User: The target is a nucleotidyltransferase domain-containing protein from Thermosulfurimonas.

Target sequence: MDLNLEPYIQTVRELKPYFENWEEILREFLRLWISKGYPGVKLLVFGSILSGKAHPALSDIDVLILAPEGLSPAEIRRLWLSEFRKRHPFHPFEFHFADSELLKNWYSRFVKDWHEIRLDKEDRSENNPDRGGP

Starting minibinder: MEEELKEIFELEKEIDESHKSAKSAEELRKLKKEFLEAIEKKQEEILEKAENPEERAIVKELLSLVGILAVRMFNRGIEDEELAEDERQ

A model of the two together, with the target as the first chain:
């Protein structure tokens, strides 16, 4: 019973903010991804996190990464995980990598609600900041 | 209380052993789902049985930690296995 609680406390501190701030965390990473010149992807969040019924300790955060046309999901997986792990080694996301065909023919049959992580226009490499949003 | 702590430790050990024995990303995803459901059930049982609010809170927090660590462990294993599966093609 003489467990050193410091590693557990630190783990909780690192993981719980993901459940509180998942959208901004993903948006900030997408900004970094684009700034490094990686291929454009769409991030589509789904699952229990959207219903508001997710329990932080009993759920993960499902994120589909949609590869752009002409690039394989496997190649996007390699690039994405290499960069994401550097910044978020203890993340609670479950990443799903797909192309348009898999999204249309498989995921869309079972997933009814999607939340896309979007950048503001000023974040999408436009020269002029635009606070108008969509 | 002591009995509940032993049950939590045994569950955490089963999670770790099952993760090490899995042979594919699909198996890891299945195990993750099964264990998170098991953790949820255990929390519900404790909430219904606990006599002391402080004991209930402590055990619930420990199960939350087990769940958080399990998600991290399974998701990393899934990622590693999918990367390895990609390389075998």
């Amino acid at each position: 019973m003489d467990l050193n609680l410091e590693p557990y406390i630190q783990t909780v501190r690192e993981l719980k903010p993901y459940f509180e701030n998942w959208e901004e965390i993903l948006r900030e990473f997408l900004r970094l991804w684009i700034s490094k010149g990686y291929p454009g992807v769409k991030l589509l969040v789904f699952g229990s996190i959207l219903s508001g019924k997710a329990h932080p300790a009993l759920s993960d955060i499902d994120v589909l990464i949609l590869a752009p046309e002409g690039l394989s999901p496997a190649e996007i997986r390699r690039l994405w995980l290499s960069e994401f792990r550097k910044r978020h080694p203890f993340h609670p996301f479950e990443f799903h990598f797909a192309d348009s065909e898999l999204l249309k023919n498989w995921y869309s049959r079972f997933v009814k609600d999607w939340h896309e992580i979007r950048l503001d226009k000023e974040d999408r490499s436009e020269n002029n900041p635009d606070r108008g949003g969509p | 209380m002591e009995e509940e702590l032993k049950e939590i430790f045994e569950l955490e050990k089963e999670i770790d052993e099952s993760h090490k024995s899995a042979k594919s990303a699909e198996e890891l995803r299945k195990l993750k789902k099964e264990f998170l459901e098991a953790i949820e059930k255990k929390q519900e049982e404790i909430l219904e049985k606990a006599e002391n609010p402080e004991e209930r809170a402590i055990v619930k927090e420990l199960l939350s930690l087990v769940g958080i660590l399990a998600v991290r462990m399974f998701n990393r294993g899934i990622e590693d296995e999918e990367l390895a599966e990609d390389e075998r093609q």

Model: All structures and binding effects here are computed, with a model scoring the interface, and none is measured.

User: The first step swaps E40A, E82D and L83I into the binder. What happens?

Model: The variant scores far below the start, which stays the working design. On helix 2, E40 lies against the target's L58. On helix 3, E82 forms a salt bridge with the target's R77, and L83 rests on its R77, R78 and L81. Shortening or reshaping these side chains may spoil the fit, but the variant cannot be placed reliably, and no single swap can be blamed.

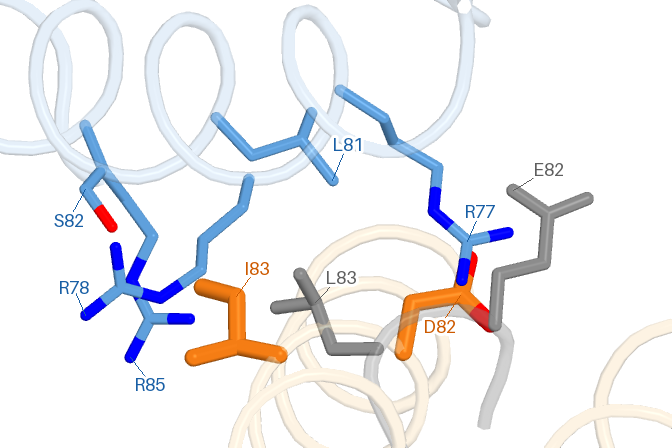
L83I and E82D near the target's R77, R78 and L81, with old side chains gray, new ones orange and target residues blue. Here and below, any dashes link polar atoms that lie close in one sampled model; the text follows the consensus of the predictions, so the two can differ.

User: What about N75I, on helix 3?

Model: Computed binding goes up, and this becomes the working design. N75 hydrogen-bonds to the target backbone at P92 and F93 and touches E94. Isoleucine gives that up to sit against P92, while the binder's R29 gains a hydrogen bond to the target's F95 backbone. A nonpolar contact with the proline ring seems to suit this spot better, perhaps because burying an amide costs it its bonds to water.

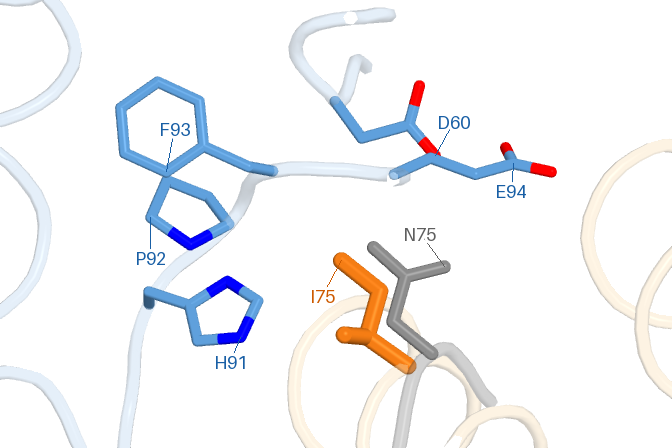
N75I beside the target's P92, F93 and E94.

User: And L5R, R29I and E79I together?

Model: The modelled interaction gets much weaker, so none is kept. The binder's L5 has no steady target contact, but R29, on helix 2, pairs with the target's E94. E79, on helix 3, pairs with the target's R85 and hydrogen-bonds to H91. Isoleucine can make none of these bonds, a plausible cause, though the new arrangement is uncertain.

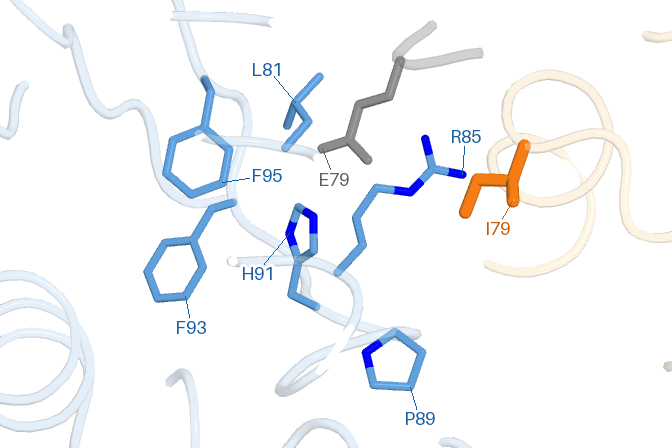
E79I, overlaid on the earlier pose, near the target's L81, R85 and H91.

User: How do R72M and L83F fare?

Model: They are far inferior by the score and are dropped. R72, on helix 3, hydrogen-bonds to the target's T11 and leans on F90, while L83 meets its R78 and L81. Methionine lacks arginine's hydrogen-bond donors and phenylalanine adds bulk, but without a dependable complex either could be responsible.

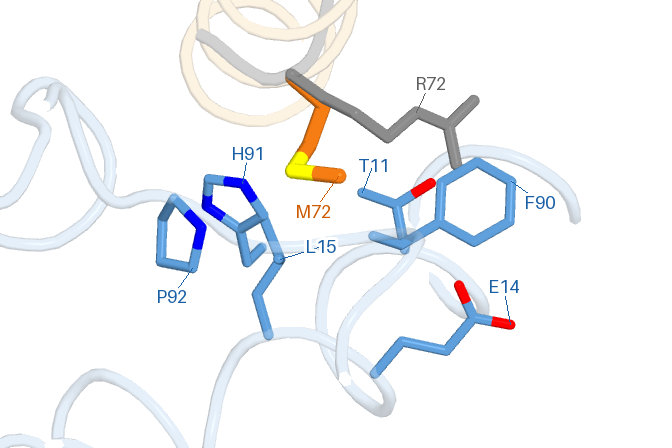
R72M near the target's T11, E14 and F90.

User: Next is I75V with L83Y.

Model: Computed binding falls sharply, and the working design stands. Valine offers the target's P92 one carbon less, and tyrosine brings a large ring to the spot by its R78 and L81. Lost contact and crowding are both guesses, since the model settles on no clear pose.

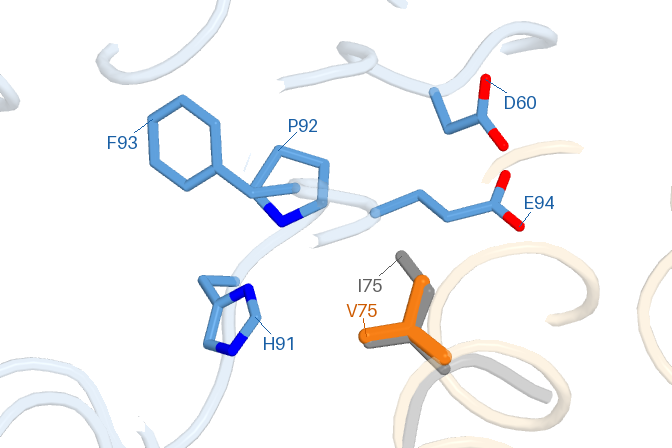
I75V beside the target's P92.

User: What does E87A do?

Model: It scores below the working design and is set aside. E87, near the end of helix 3, has no steady contact, and alanine only grazes the target's R78. The binder's E85 and D86 even gain contacts with the target's R77 and R78, respectively, so contacts do not explain the drop.

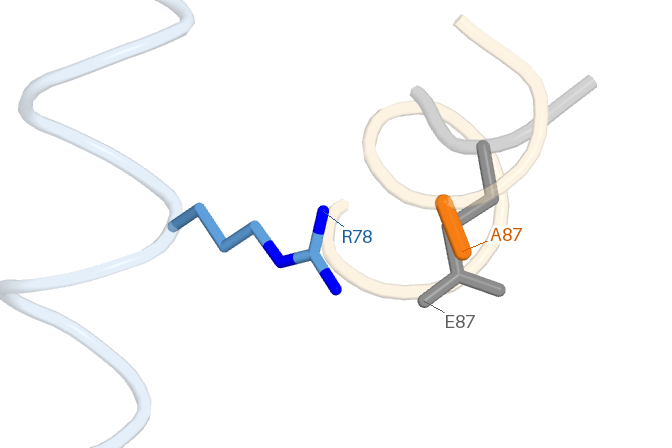
E87A near the target's R78.

User: And K6M with L36A?

Model: The modelled interaction weakens greatly, leaving the working design unchanged. K6, on helix 1, does not engage the target, whereas L36, on helix 2, covers the target's loop residue L58. Alanine would strip away much of that hydrophobic contact, but the pose is unreliable and the swaps are not separated.

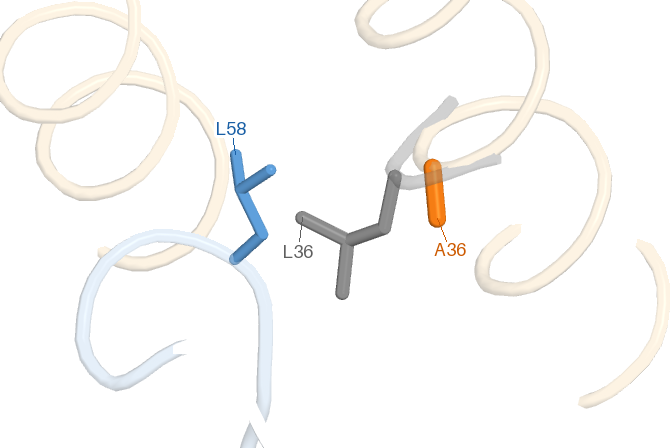
L36A, overlaid on the earlier pose, beside the target's L58.

User: What comes of L65Y?

Model: The score is about level, so leucine stays. L65, on helix 3, touches the target's Y8. Tyrosine reaches both Y8 and T11, and the binder's I58 and L62 pick up contacts with the same target helix. There appears to be room for a ring, but no predicted benefit.

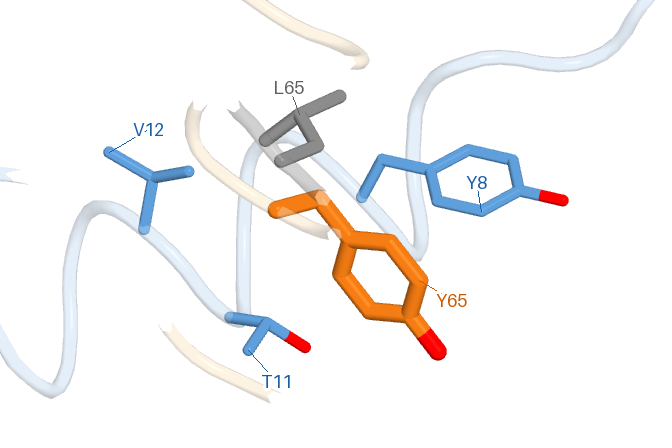
L65Y against the target's Y8, T11 and V12.

User: How about S21A, on helix 1?

Model: Computed binding goes down, and serine stays. Neither side chain makes steady contact with the target. The far end of helix 3 gains contacts with the target's R77, R78 and R85, which leaves the loss unexplained.

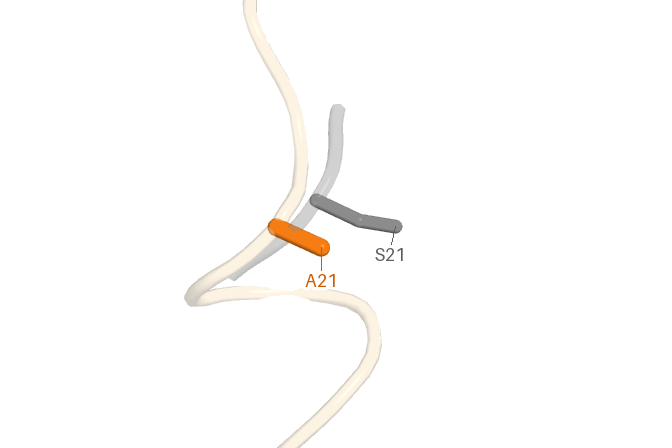
S21A, with no target residue close enough to draw.

User: Then E54R, S64D and V71I, all on helix 3?

Model: This variant is superior by the score and becomes the working design. Position 54 has no steady contact either way. S64 only brushes the target's H55 and A57, whereas D64 settles against A57. V71 touches the target's P92, while the larger I71 meets L58 and S59. A closer fit along this target loop may be the reason, though no swap earns the credit alone.

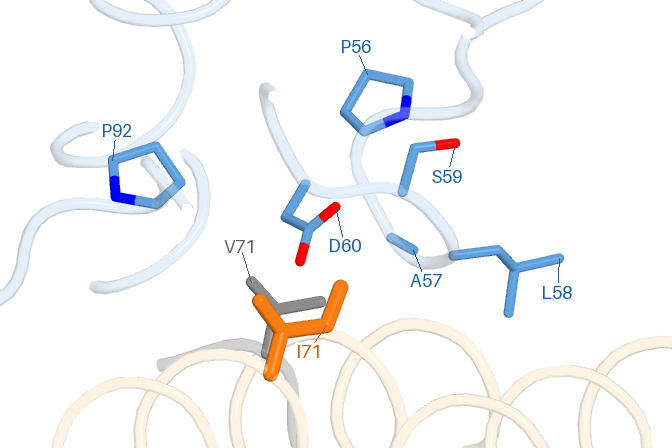
V71I among the target's L58, S59 and P92.

User: What is the effect of K32Y?

Model: It scores far lower and is discarded. K32, on helix 2, forms salt bridges with both D60 and E94 of the target. The tyrosine variant has no trustworthy placement, but a neutral ring cannot balance two carboxylates, so the positive charge probably matters.

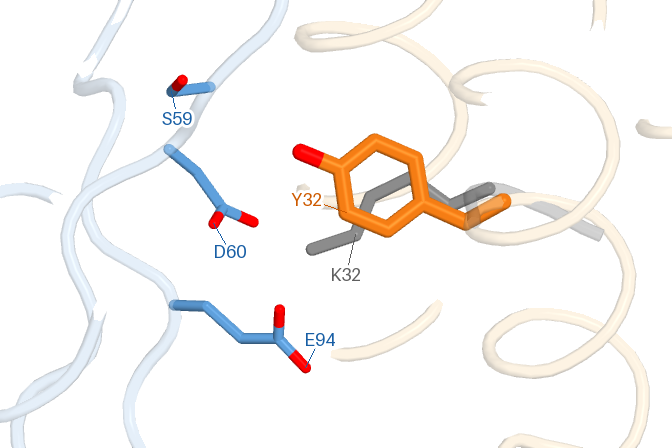
K32Y, overlaid on the earlier pose, near the target's D60 and E94.

User: And R29D?

Model: The modelled interaction gets far weaker, so arginine stays. R29 lies along the target's E94, pairs with its charge and hydrogen-bonds to the F95 backbone. The new pose is unresolved, but aspartate is short and would likely repel E94. Both replacements tried here remove the positive charge.

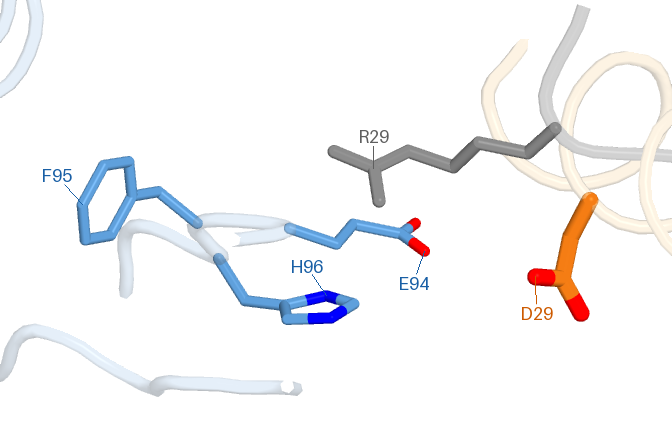
R29D, overlaid on the earlier pose, by the target's E94, F95 and H96.

User: What about K60R, D64M and E79T?

Model: Computed binding drops steeply, and all three are left behind. K60 skims the target's H55, D64 rests on its A57, and E79 engages its L81, R85 and H91. Threonine cannot keep the salt bridge to R85. As with E79I, however, the accompanying swaps and an uncertain complex obscure the cause.

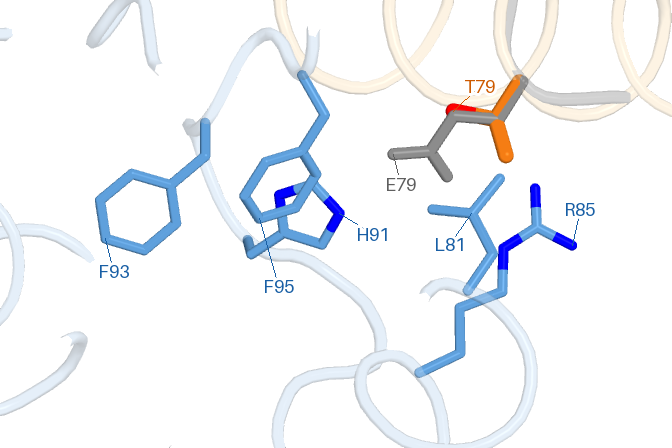
E79T, overlaid on the earlier pose, near the target's L81, R85 and H91.

User: How does D86L do?

Model: It is far inferior by the score and is not kept. D86, late in helix 3, touches the target's A74 and forms a salt bridge with R77. Leucine lies against R77 and R78 without pairing with either charge, and the binder's R29 loses its hydrogen bond to the target's F95. Despite new hydrophobic contacts elsewhere, this basic patch seems to prefer an acid.

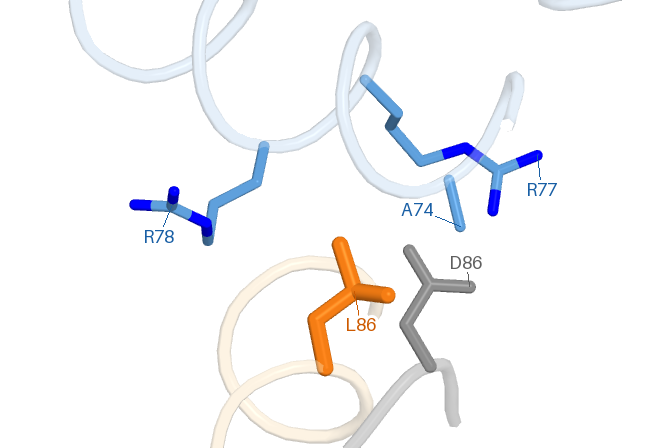
D86L near the target's A74, R77 and R78.

User: And L65E with I75L?

Model: The pair scores far below the working design, which is retained. Glutamate puts a charge where leucine meets the target's Y8, and leucine alters the branching that faces its P92. Either could disturb a nonpolar fit, and no reliable pose emerges to tell them apart.

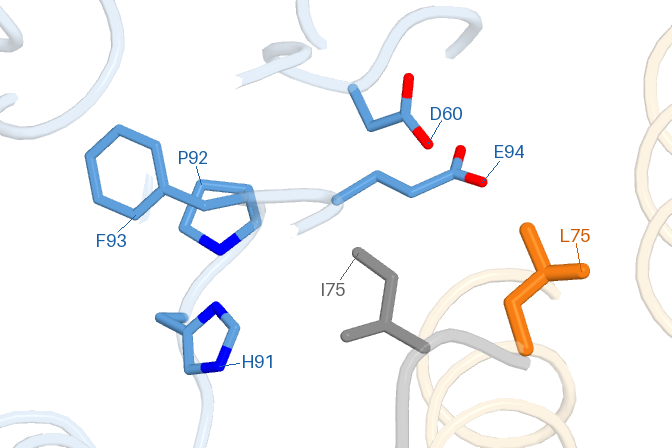
I75L, overlaid on the earlier pose, beside the target's P92.

User: What does L83F do by itself?

Model: Computed binding goes down a long way, so leucine stays. L83 nestles among the target's R77, R78 and L81. The variant's placement is doubtful, but this swap alone is enough for a large loss. Isoleucine and tyrosine also appear only in much lower-scoring variants, suggesting that leucine's particular shape matters.

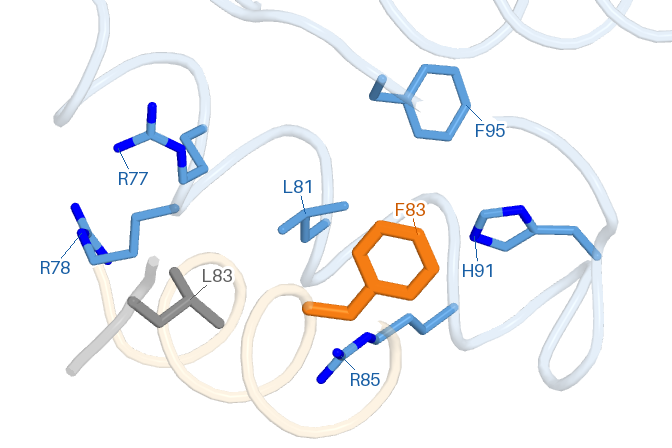
L83F, overlaid on the earlier pose, among the target's R77, R78 and L81.

User: Next, D64G?

Model: The modelled interaction becomes much weaker, and aspartate is kept. Glycine hardly reaches the target's A57, where D64 sits snugly. Some contacts appear elsewhere, but the binder's I71 slips from the target's L58 back to P92, and D86 leaves the target's A74. Glycine may both remove a support and loosen helix 3.

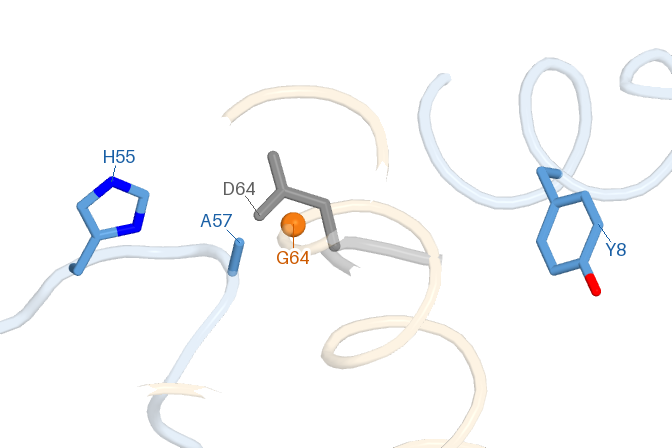
D64G near the target's Y8, H55 and A57.

User: What happens with E10D and E61I?

Model: The variant scores above the working design and replaces it. Position 10, on helix 1, has no steady contact before or after. On helix 3, E61 scarcely meets the target's Y8, while I61 lies against its L5 and Y8. The binder's D64 and R29 also gain hydrogen bonds to the target's Y8 and H96, respectively. Matching a hydrophobic patch with isoleucine is a plausible explanation, though E61I is not tested alone.

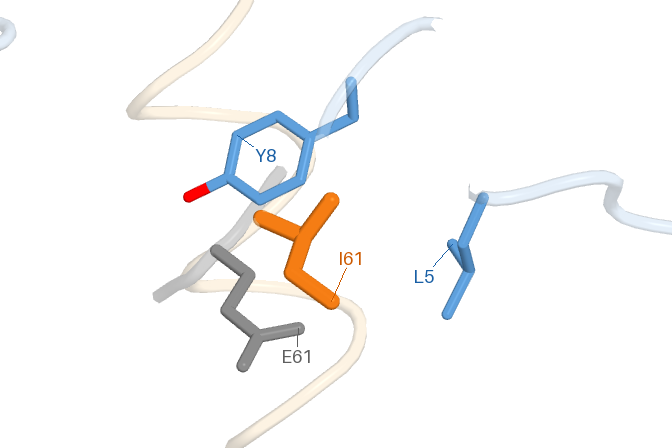
E61I against the target's L5 and Y8.

User: And I68A, E81Q and A84I, on helix 3?

Model: Computed binding goes down, so these are not adopted. Positions 81 and 84 make no steady contact in either form. I68 touches the target's T11, L15 and A57. Alanine keeps the backbone hydrogen bond to A57 but otherwise meets only V12. Helix 1 gains contacts, while the binder's I61 loses the target's L5 and Y8. Reduced bulk at 68 may be the cause, but it is not isolated.

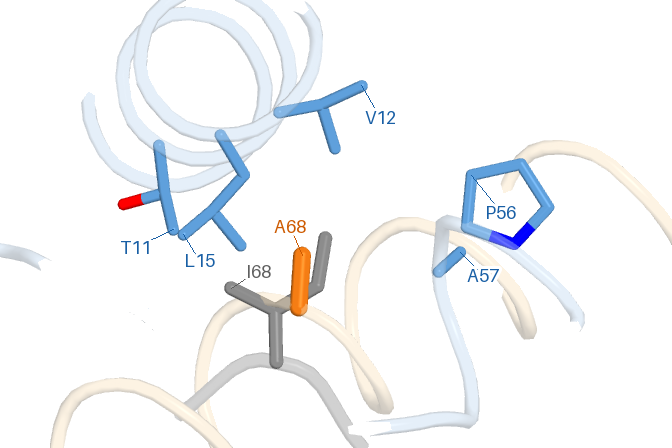
I68A near the target's T11, V12, L15 and A57.

User: Which design is best overall, and what does this target want?

Model: The best carries E10D, E54R, E61I, S64D, V71I and N75I. It scores far above the start, with a confidently predicted interface.

Final sequence: MEEELKEIFDLEKEIDESHKSAKSAEELRKLKKEFLEAIEKKQEEILEKAENPRERAIVKILLDLVGILAIRMFIRGIEDEELAEDERQ

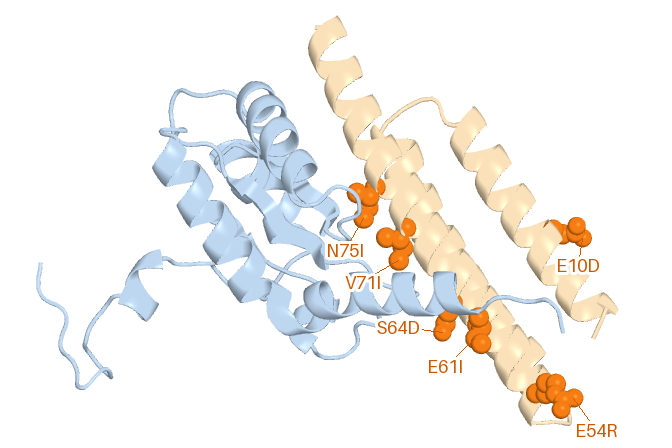
The final complex, with the target pale blue, the binder pale orange and side chains that differ from the start as orange spheres.

The predictions favor a nonpolar face along the binder's helix 3: I61 and L65 at the target's Y8, I68 at its T11 and L15, I71 at its L58 and S59, and I75 at its P92. On helix 2, the binder's L36 and I39 also cover the target's L58. The binder's D64 touches the target's A57 and hydrogen-bonds to Y8.

Around that face, they favor complementary charges. The binder's R29 and K32 meet the target's acidic patch at D60 and E94, and its R72 pairs with the target's E14. The binder's E79 and D80 pair with the target's R85, and its E82 and D86 with R77, while L83 fits between those arginines.

The clearest things to avoid, each predicted to be costly alone, are an acid at binder position 29, tyrosine at 32, glycine at 64, phenylalanine at 83 and leucine at 86. Combined swaps also suggest, less firmly, keeping the acid at 79 and the hydrophobic bulk at 36 and 68.